# A nanobody against a Roadblock/LAMTOR2 domain

The surface this nanobody covers runs from a loop with an exposed aspartate, across a hydrophobic patch and the edge of a strand, to the target's C-terminal helix. The target is a Roadblock/LAMTOR2 domain-containing protein from a Planctomycetota bacterium. Nothing here is measured: the structures are predicted, and each effect on binding is a computed judgment of the modelled interface.

Target sequence: MDEILVQLNRVRGVGGSLLCSADGLPIATALREGADESRLAAAVASLVESASRMASMLQLGSVASTAATSDTGSILLLAAGNAYLVIVADPAANLALLQLEAKPFVERIAQRLSL

Starting nanobody: QVQLVETGGGLVQAGGSLRLSCAASGRTSSIAKVAWFRQAPGTEREFVALIIGGTFILYADSVKGRFVISRDNDKNMAYLQMNSLKSEDTAIYYCGASRKASLDLEDLQKDMDYWGQGTQVTVSS

Predicted starting complex, target first:
């Protein structure tokens, strides 16, 4: 599992990646040295909860993706089976392109989680 | 130290249902992952279902759609609801648990830190 994340990190603009449950438990990790895995996982759980609540209130179905963007970087969340792929993106990353390039990795993860 | 005790096994007719329980005691606050495995005579122990936290669930193909794993973290309980039982489901069922949420899909059995003693499920035709 971690090997898929290591390969994803080679995509331009990716500074690290994490696969976690909706409640913020790390299932696989490929974060840079010094990264606070627990803090990131907790933040992701909060974001997933809020996005899911919004989708439910608006009858949008399940959440496929969400992002938080700032001047110093971005976080991109992609649903992968019943887990979430978390991508830490560099400040200059093109998130639309990154999401497109991440799609094969999301599919590989979802297939691996389909025993 | 964590201790796991399975209950709910027994004899049931094919097509019937059973609910297994796994009670955890000891230092249970650190349990991230709970799984059910089974072993029939003359076979290797095989994966049935797992749950990580309260939301992430995997099933073996052989039980998908018939079995439901769930967890009540406040009560330190995990459950396996087994429906539409077949004679092929006859086995000793084991509860396993781990402090780590990480998955080694190549060897899910090795991922478990703690094991119960097992409970027998027998499905008669």
């Amino acid at each position: 599992m971690d090997e898929i994340l290591v390969q994803l990190n080679r995509v331009r603009g990716v500074g690290g990646s994490l696969l976690c449950s909706a409640d913020g438990l790390p299932i696989a990790t490929a974060l840079r040295e010094g990264a606070d895995e627990s803090r990131l996982a907790a933040a992701v759980a909060s974001l997933v909860e809020s996005a899911s609540r919004m989708a439910s209130m608006l009858q949008l179905g399940s959440v496929a993706s969400t992002a938080a963007t700032s001047d110093t970087g971005s976080i991109l969340l992609l649903a992968a089976g019943n887990a979430y792929l978390v991508i830490v993106a560099d400040p200059a990353a093109n998130l639309a392109l990154l999401q497109l390039e991440a799609k094969p990795f999301v599919e590989r993860i979802a297939q691996r989680l389909s025993l | 130290q964590v201790q796991l005790v399975e209950t709910g096994g027994g004899l049931v007719q094919a097509g019937g249902s059973l609910r297994l329980s796994c009670a955890a005691s000891g230092r249970t606050s650190s349990i991230a992952k709970v799984a059910w495995f089974r072993q029939a005579p003359g076979t290797e122990r095989e994966f049935v279902a797992l749950i990580i936290g309260g939301t992430f669930i995997l099933y073996a193909d052989s039980v998908k759609g018939r079995f439901v794993i769930s967890r009540d973290n406040d009560k330190n309980m995990a459950y396996l609801q087994m429906n539409s039982l077949k004679s092929e489901d006859t086995a000793i069922y084991y509860c396993g648990a781990s402090r780590k949420a990480s998955l080694d899909l190549e060897d899910l059995q090795k991922d478990m830190d703690y094991w119960g003693q097992g409970t027998q499920v027998t499905v008669s035709s």

Numbering is sequential along each chain and follows no antibody scheme. The nanobody's CDR2 loop reaches from target D23 to L113, while its CDR3 meets target L25, I27 and R112. Every mutation is in the binder, and each mutant is made from and compared with the current lead, initially the starting nanobody.

## The hydrophobic patch and its borders

What does I52V/I57F do in CDR2? The mutant ranks about the same, so neither mutation is kept. The smaller V52 still rests against target L25, and position 57 still hydrogen-bonds to target N82 through its backbone, which may explain why its side chain can change. Binder K64 also gains a hydrogen bond to the backbone of target S114, with no evident benefit.

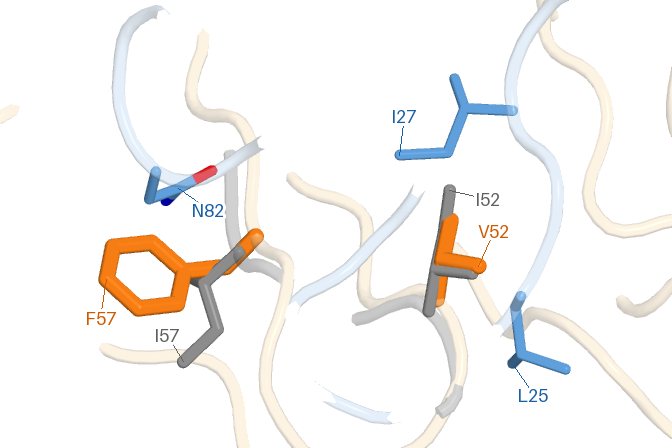
I52V/I57F near target L25, I27 and N82, with old side chains in gray, new ones in orange and target residues in blue. Here and below, any dashes link polar atoms that lie close in one sampled model; the description keeps to bonds found in a majority of the models.

Can CDR3 take a polar side chain through L103Q? This ranks far worse, and the prediction yields no reliable complex. Binder L103 lies against target I27 and pairs with it backbone to backbone. Glutamine could make the same backbone bond, so the likely loss is leucine's hydrophobic contact.

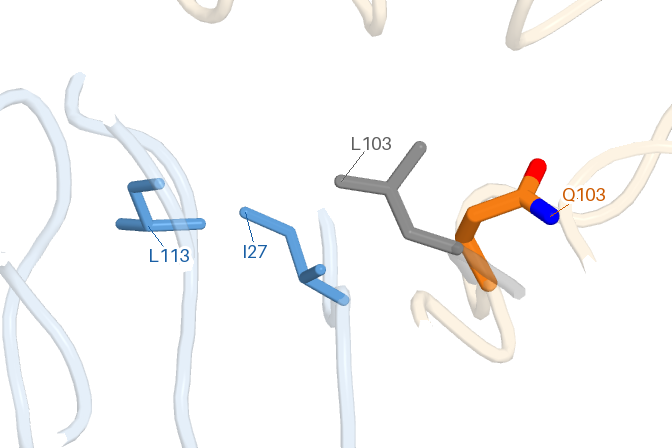
L103Q beside target I27 and L113.

How much does the hydroxyl added by F56Y in CDR2 matter? The ranking falls steeply, and the binder's placement becomes uncertain. F56 nestles among target I27, N82, A83 and L113. In this largely nonpolar pocket, a hydroxyl probably lacks either room or a hydrogen-bond partner.

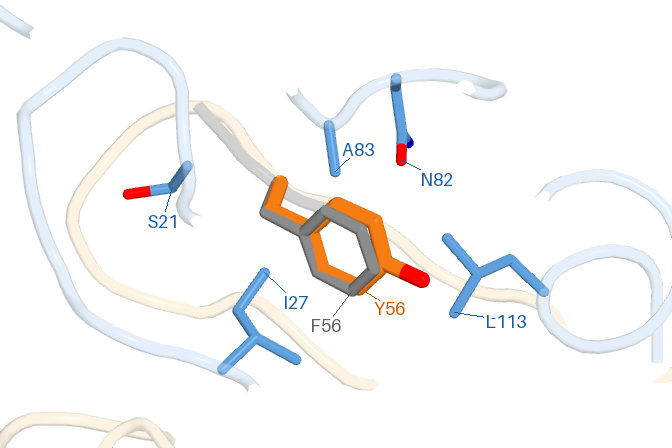
F56Y laid onto the earlier design's pose, with target S21, I27, N82, A83 and L113.

What follows when L58S shortens a CDR2 side chain? The mutant ranks worse. Leucine covers target L113 and L115, whereas serine hydrogen-bonds to the L113 backbone. That bond, even with a new contact between binder I52 and target I27, apparently cannot replace the hydrophobic packing.

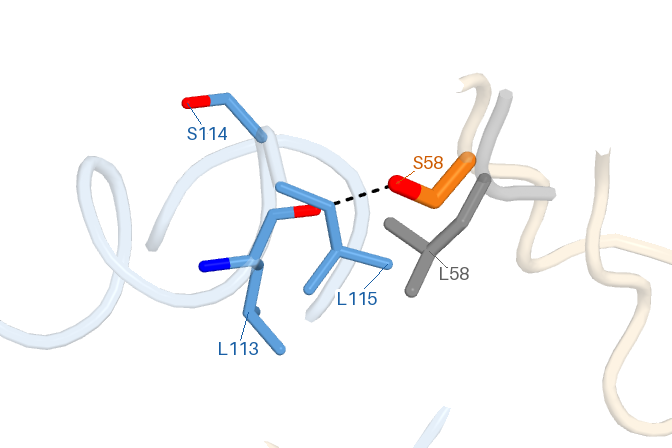
L58S next to target L113, S114 and L115.

How does a positive charge fare in CDR3, with L105R? It ranks far worse, leaving no dependable model of the complex. Binder L105 leans on target M1 and R112. An arginine here would plausibly repel R112 and might disturb that residue's salt bridge with binder E106.

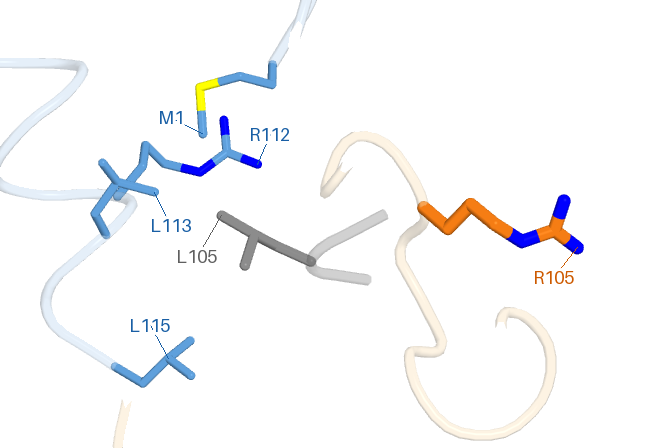
L105R superimposed on the earlier design's pose, near target M1, R112, L113 and L115.

What if that mutation is paired with one in CDR2, as T55A/L105R? Again the ranking is far worse and the binding mode unresolved. Alanine cannot make the side-chain hydrogen bond from binder T55 to target D23. But L105R is already damaging alone, so the cost of T55A remains unknown.

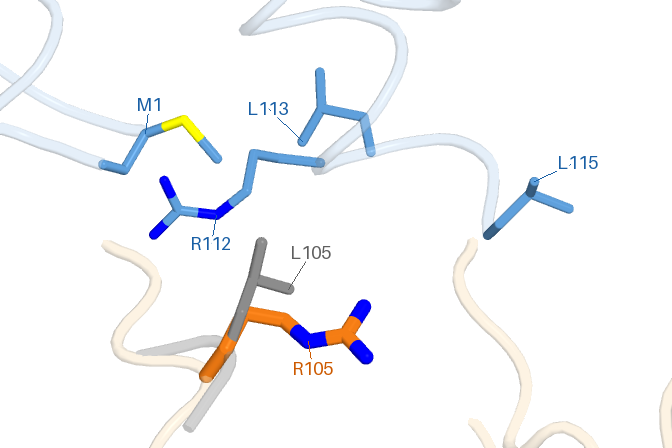
The L105R mutation of this pair, with target M1, R112, L113 and L115.

Can another polar residue serve in CDR2, through T55N? This one ranks worse, and the starting nanobody remains the current lead. Threonine fits against target A22 and D23 and hydrogen-bonds to D23, while asparagine only grazes them, suggesting that shape matters as well as polarity. The bond from binder K64 to target S114 reappears.

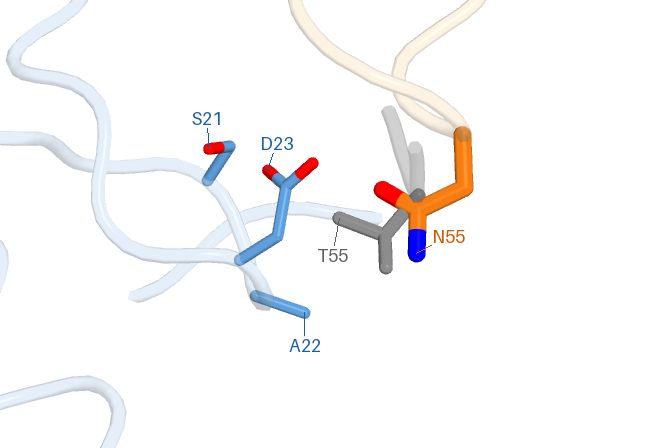
T55N facing target S21, A22 and D23.

## Around target L25 and P26

What does a hydroxyl do in CDR3, with A101S? The mutant ranks better and becomes the current lead. Serine keeps alanine's contact with target L25 and adds a hydrogen bond to the backbone of target P26, the probable source of the gain. Binder K64 bonds to target S114 here too, but it also does so in mutants that fail to improve.

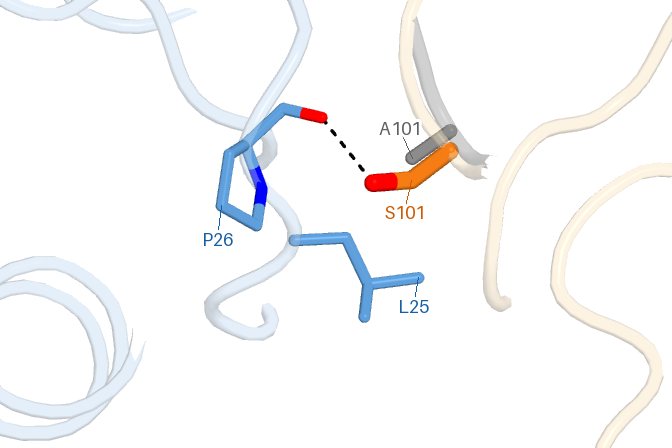
A101S alongside target L25 and P26.

What comes of adding a side chain to CDR2 with G53L? The result ranks far worse, with no trustworthy docking. Binder G53 only brushes target D23 and L25. Leucine may be too large for the gap, or the loop may need a backbone shape that glycine allows.

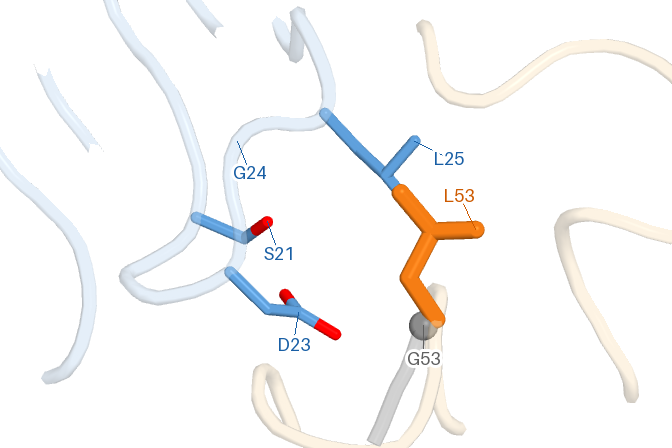
G53L placed on the earlier design's pose, near target S21, D23, G24 and L25.

How does A32G/S101D, spanning CDR1 and CDR3, compare? It drops far below the current lead, and the prediction cannot settle on a complex. Binder A32 has only marginal contact with target L25. Aspartate at 101 would set a charge beside L25 and, unlike serine, could not donate a hydrogen bond to the target P26 backbone. That is a plausible cause, though glycine might also loosen CDR1, and the effects cannot be separated.

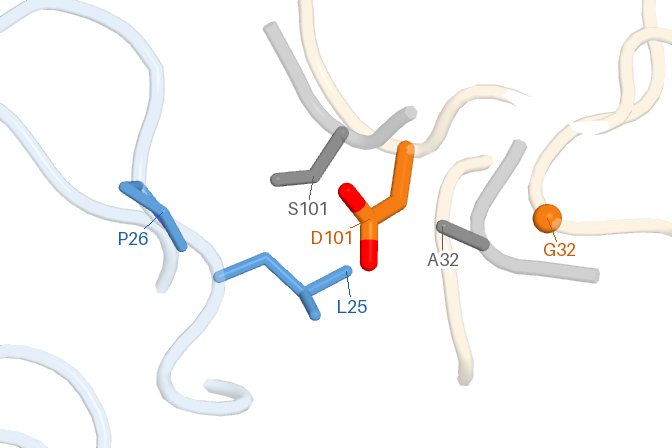
A32G/S101D with target L25 and P26.

What happens when S102K puts a long, charged residue in CDR3? The ranking is better, and the mutation joins A101S in the current lead. Serine scarcely reaches target P26 and I27. Lysine lies along target I27 and T29, forms a salt bridge with target E37, and pairs its backbone with that of P26. Its length seems to let it combine nonpolar packing with a matching charge.

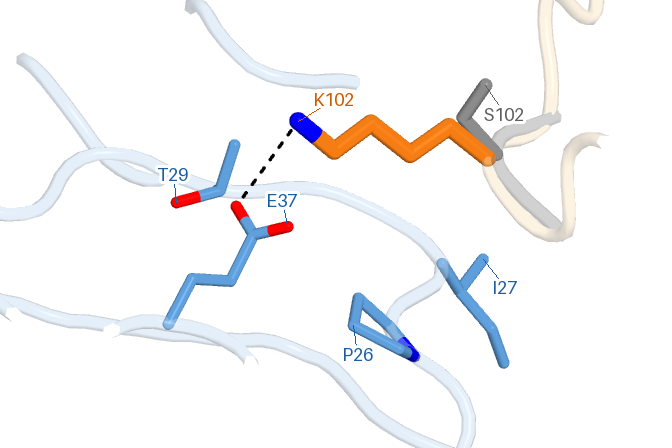
S102K with target P26, I27, T29 and E37.

Does I52M/G54N in CDR2 shift the ranking? It stays roughly level, and the pair is left behind. M52 reaches target I27 as well as L25, and N54 retains glycine's backbone hydrogen bond to target D23. Binder T55 gains a backbone bond to D23 and S101 gains contact with target P26, but binder K102 loses I27, so the changes may cancel.

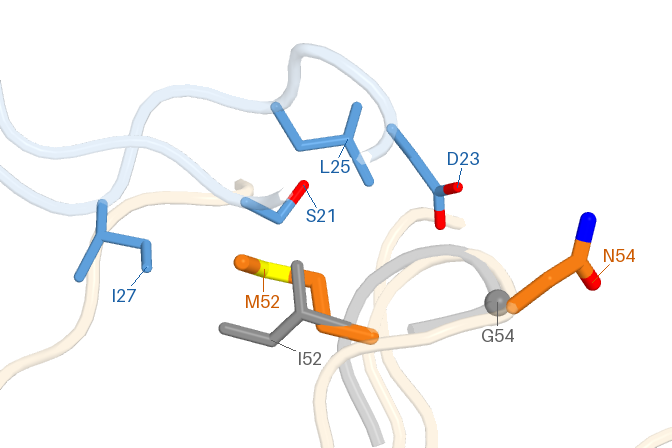
I52M/G54N near target S21, D23, L25 and I27.

Is asparagine interchangeable with serine in CDR3, as in S101N? The mutant ranks far worse. N101 touches target L25 and P26 but lacks serine's hydrogen bond. Binder I52 also loses L25, and binder K102 loses its backbone pairing with P26, as though the larger side chain pushes its neighbours out of place.

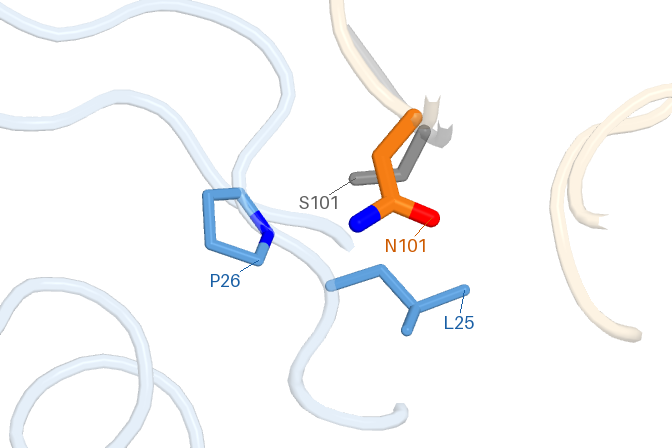
S101N against target L25 and P26.

What about S98A, earlier in CDR3? The ranking hardly moves, and the current lead keeps its serine. Neither residue makes a consistent contact with the target, which fits the neutral result.

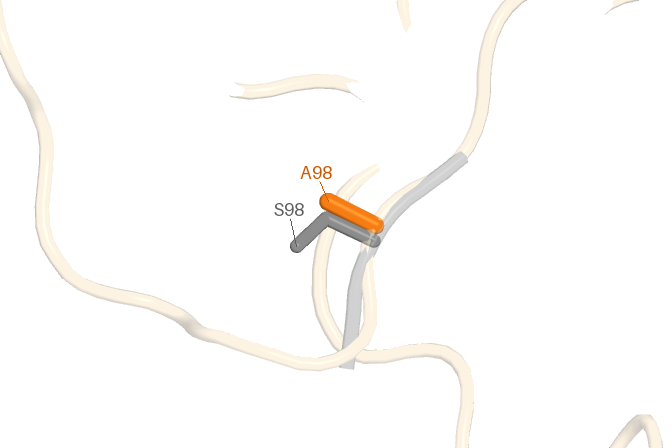
S98A, with no target residue close enough to be drawn.

## CDR2, from the target's aspartate loop to its terminal helix

How does I52L/G54N perform? It ranks better, and both mutations enter the current lead. Binder L52 spans target L25 and I27, where isoleucine meets only L25. N54 preserves the backbone bond to target D23, and binder S101 gains contact with target P26.

The comparison with I52M/G54N favors leucine over methionine, perhaps because binder K102 now keeps its contact with I27. What G54N itself contributes is unknown, since it never appears alone.

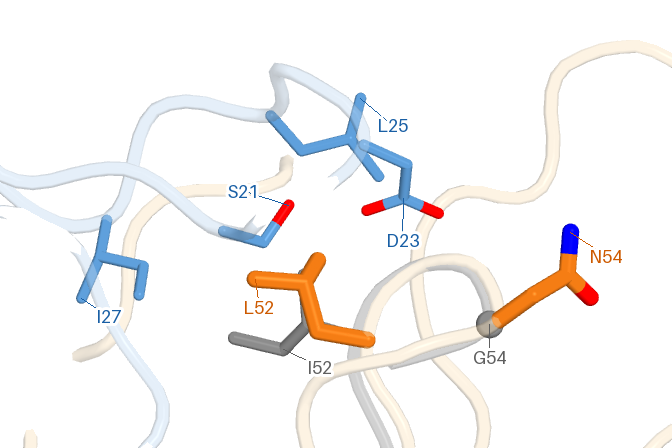
I52L/G54N beside target S21, D23, L25 and I27.

What does trading a ring for an amide do in F56N? This ranks far worse. Phenylalanine fills the pocket formed by target I27, N82, A83 and L113, while asparagine only skims the area, presumably leaving it underfilled. Binder S101 also loses target L25, and binder E106 comes near the like-charged target E3. New hydrogen bonds from binder T55 and K64 do not compensate.

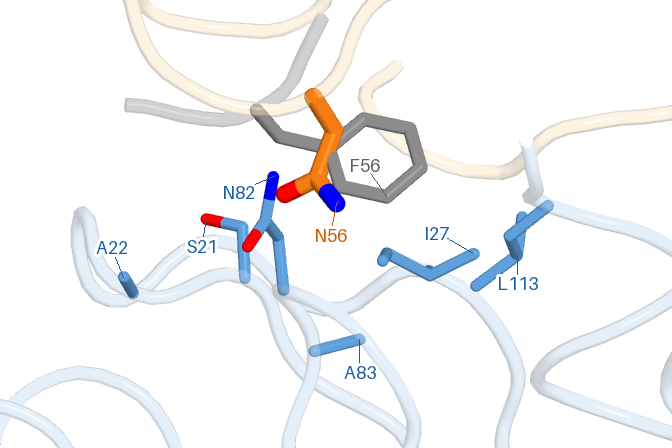
F56N among target S21, A22, I27, N82, A83 and L113.

Is proline an option, with L52P? The ranking is far worse, and no convincing complex emerges. Isoleucine, valine, methionine and leucine all reach target L25 from this position. Proline is nonpolar too, but it restricts the backbone and lacks an amide hydrogen, so it may distort CDR2.

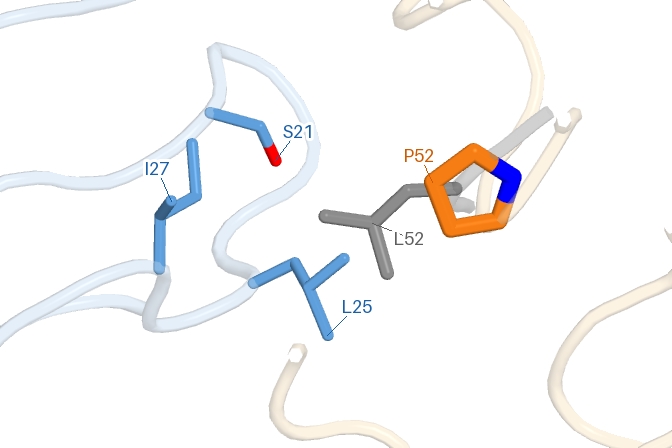
L52P near target S21, L25 and I27.

What difference does the aromatic ring of L58Y make? The mutant ranks below the current lead. Both leucine and tyrosine sit against target L113, so the contacts do not explain the decline.

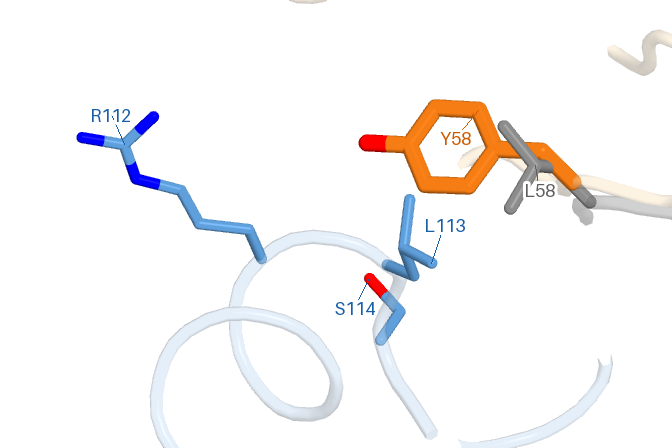
L58Y next to target R112, L113 and S114.

And how do two larger side chains fare in G53Q/T55L? They rank far worse, and the binder's position cannot be predicted with confidence. Glutamine may crowd the space near target D23 and L25, while leucine cannot make threonine's hydrogen bond to D23. Other substitutions at each position also hurt, so either mutation could be responsible.

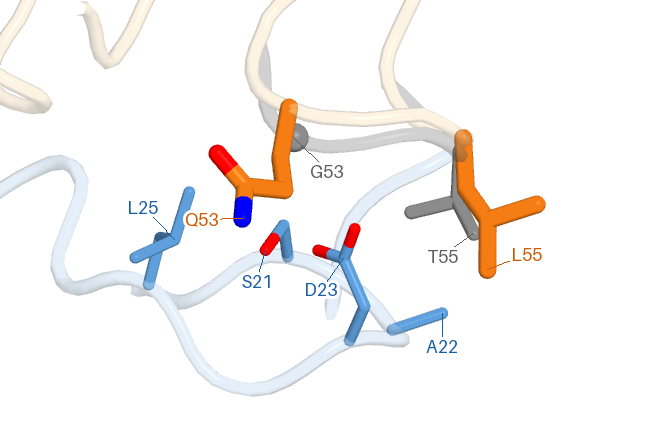
G53Q/T55L with target S21, A22, D23 and L25.

## What the target wants from a binder

The best design carries I52L/G54N/A101S/S102K. It ranks far better than the starting nanobody, and its interface is predicted with confidence.

Final nanobody: QVQLVETGGGLVQAGGSLRLSCAASGRTSSIAKVAWFRQAPGTEREFVALILGNTFILYADSVKGRFVISRDNDKNMAYLQMNSLKSEDTAIYYCGASRKSKLDLEDLQKDMDYWGQGTQVTVSS

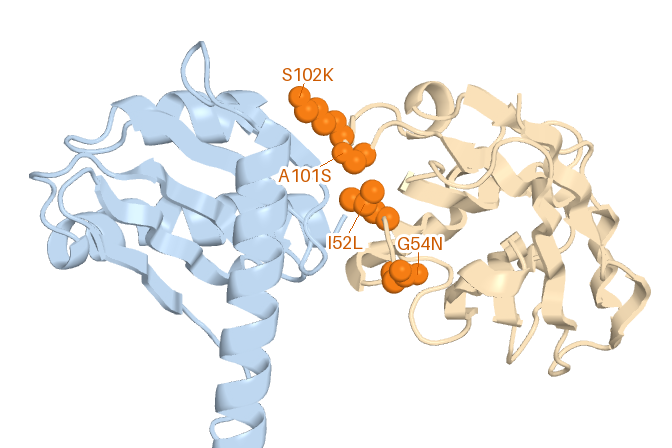
The whole final complex, with the target in pale blue, the binder in pale orange and the side chains that differ from the start as orange spheres.

The predictions favor a hydrophobic core built around target I27. Binder F56 fills the pocket between I27, N82, A83 and L113, while L103 covers I27 and bonds to its backbone. Leucine is also the best residue tried at binder 52, across target L25 and I27, at 58, against L113, and at 105, against R112.

Around that core, they favor well-fitted polar groups. Binder T55 and the backbone of position 54 hydrogen-bond to target D23, and a small serine at 101 bonds to the target P26 backbone. Opposite charges meet at the edges, with binder K102 reaching target E37 and binder E106 pairing with target R112.

The predictions argue against polar replacements at binder 56, 58 and 103, even one as conservative as F56Y, and against arginine at 105. They also disfavor proline at 52, bulk in place of G53, and asparagine in place of T55 or S101.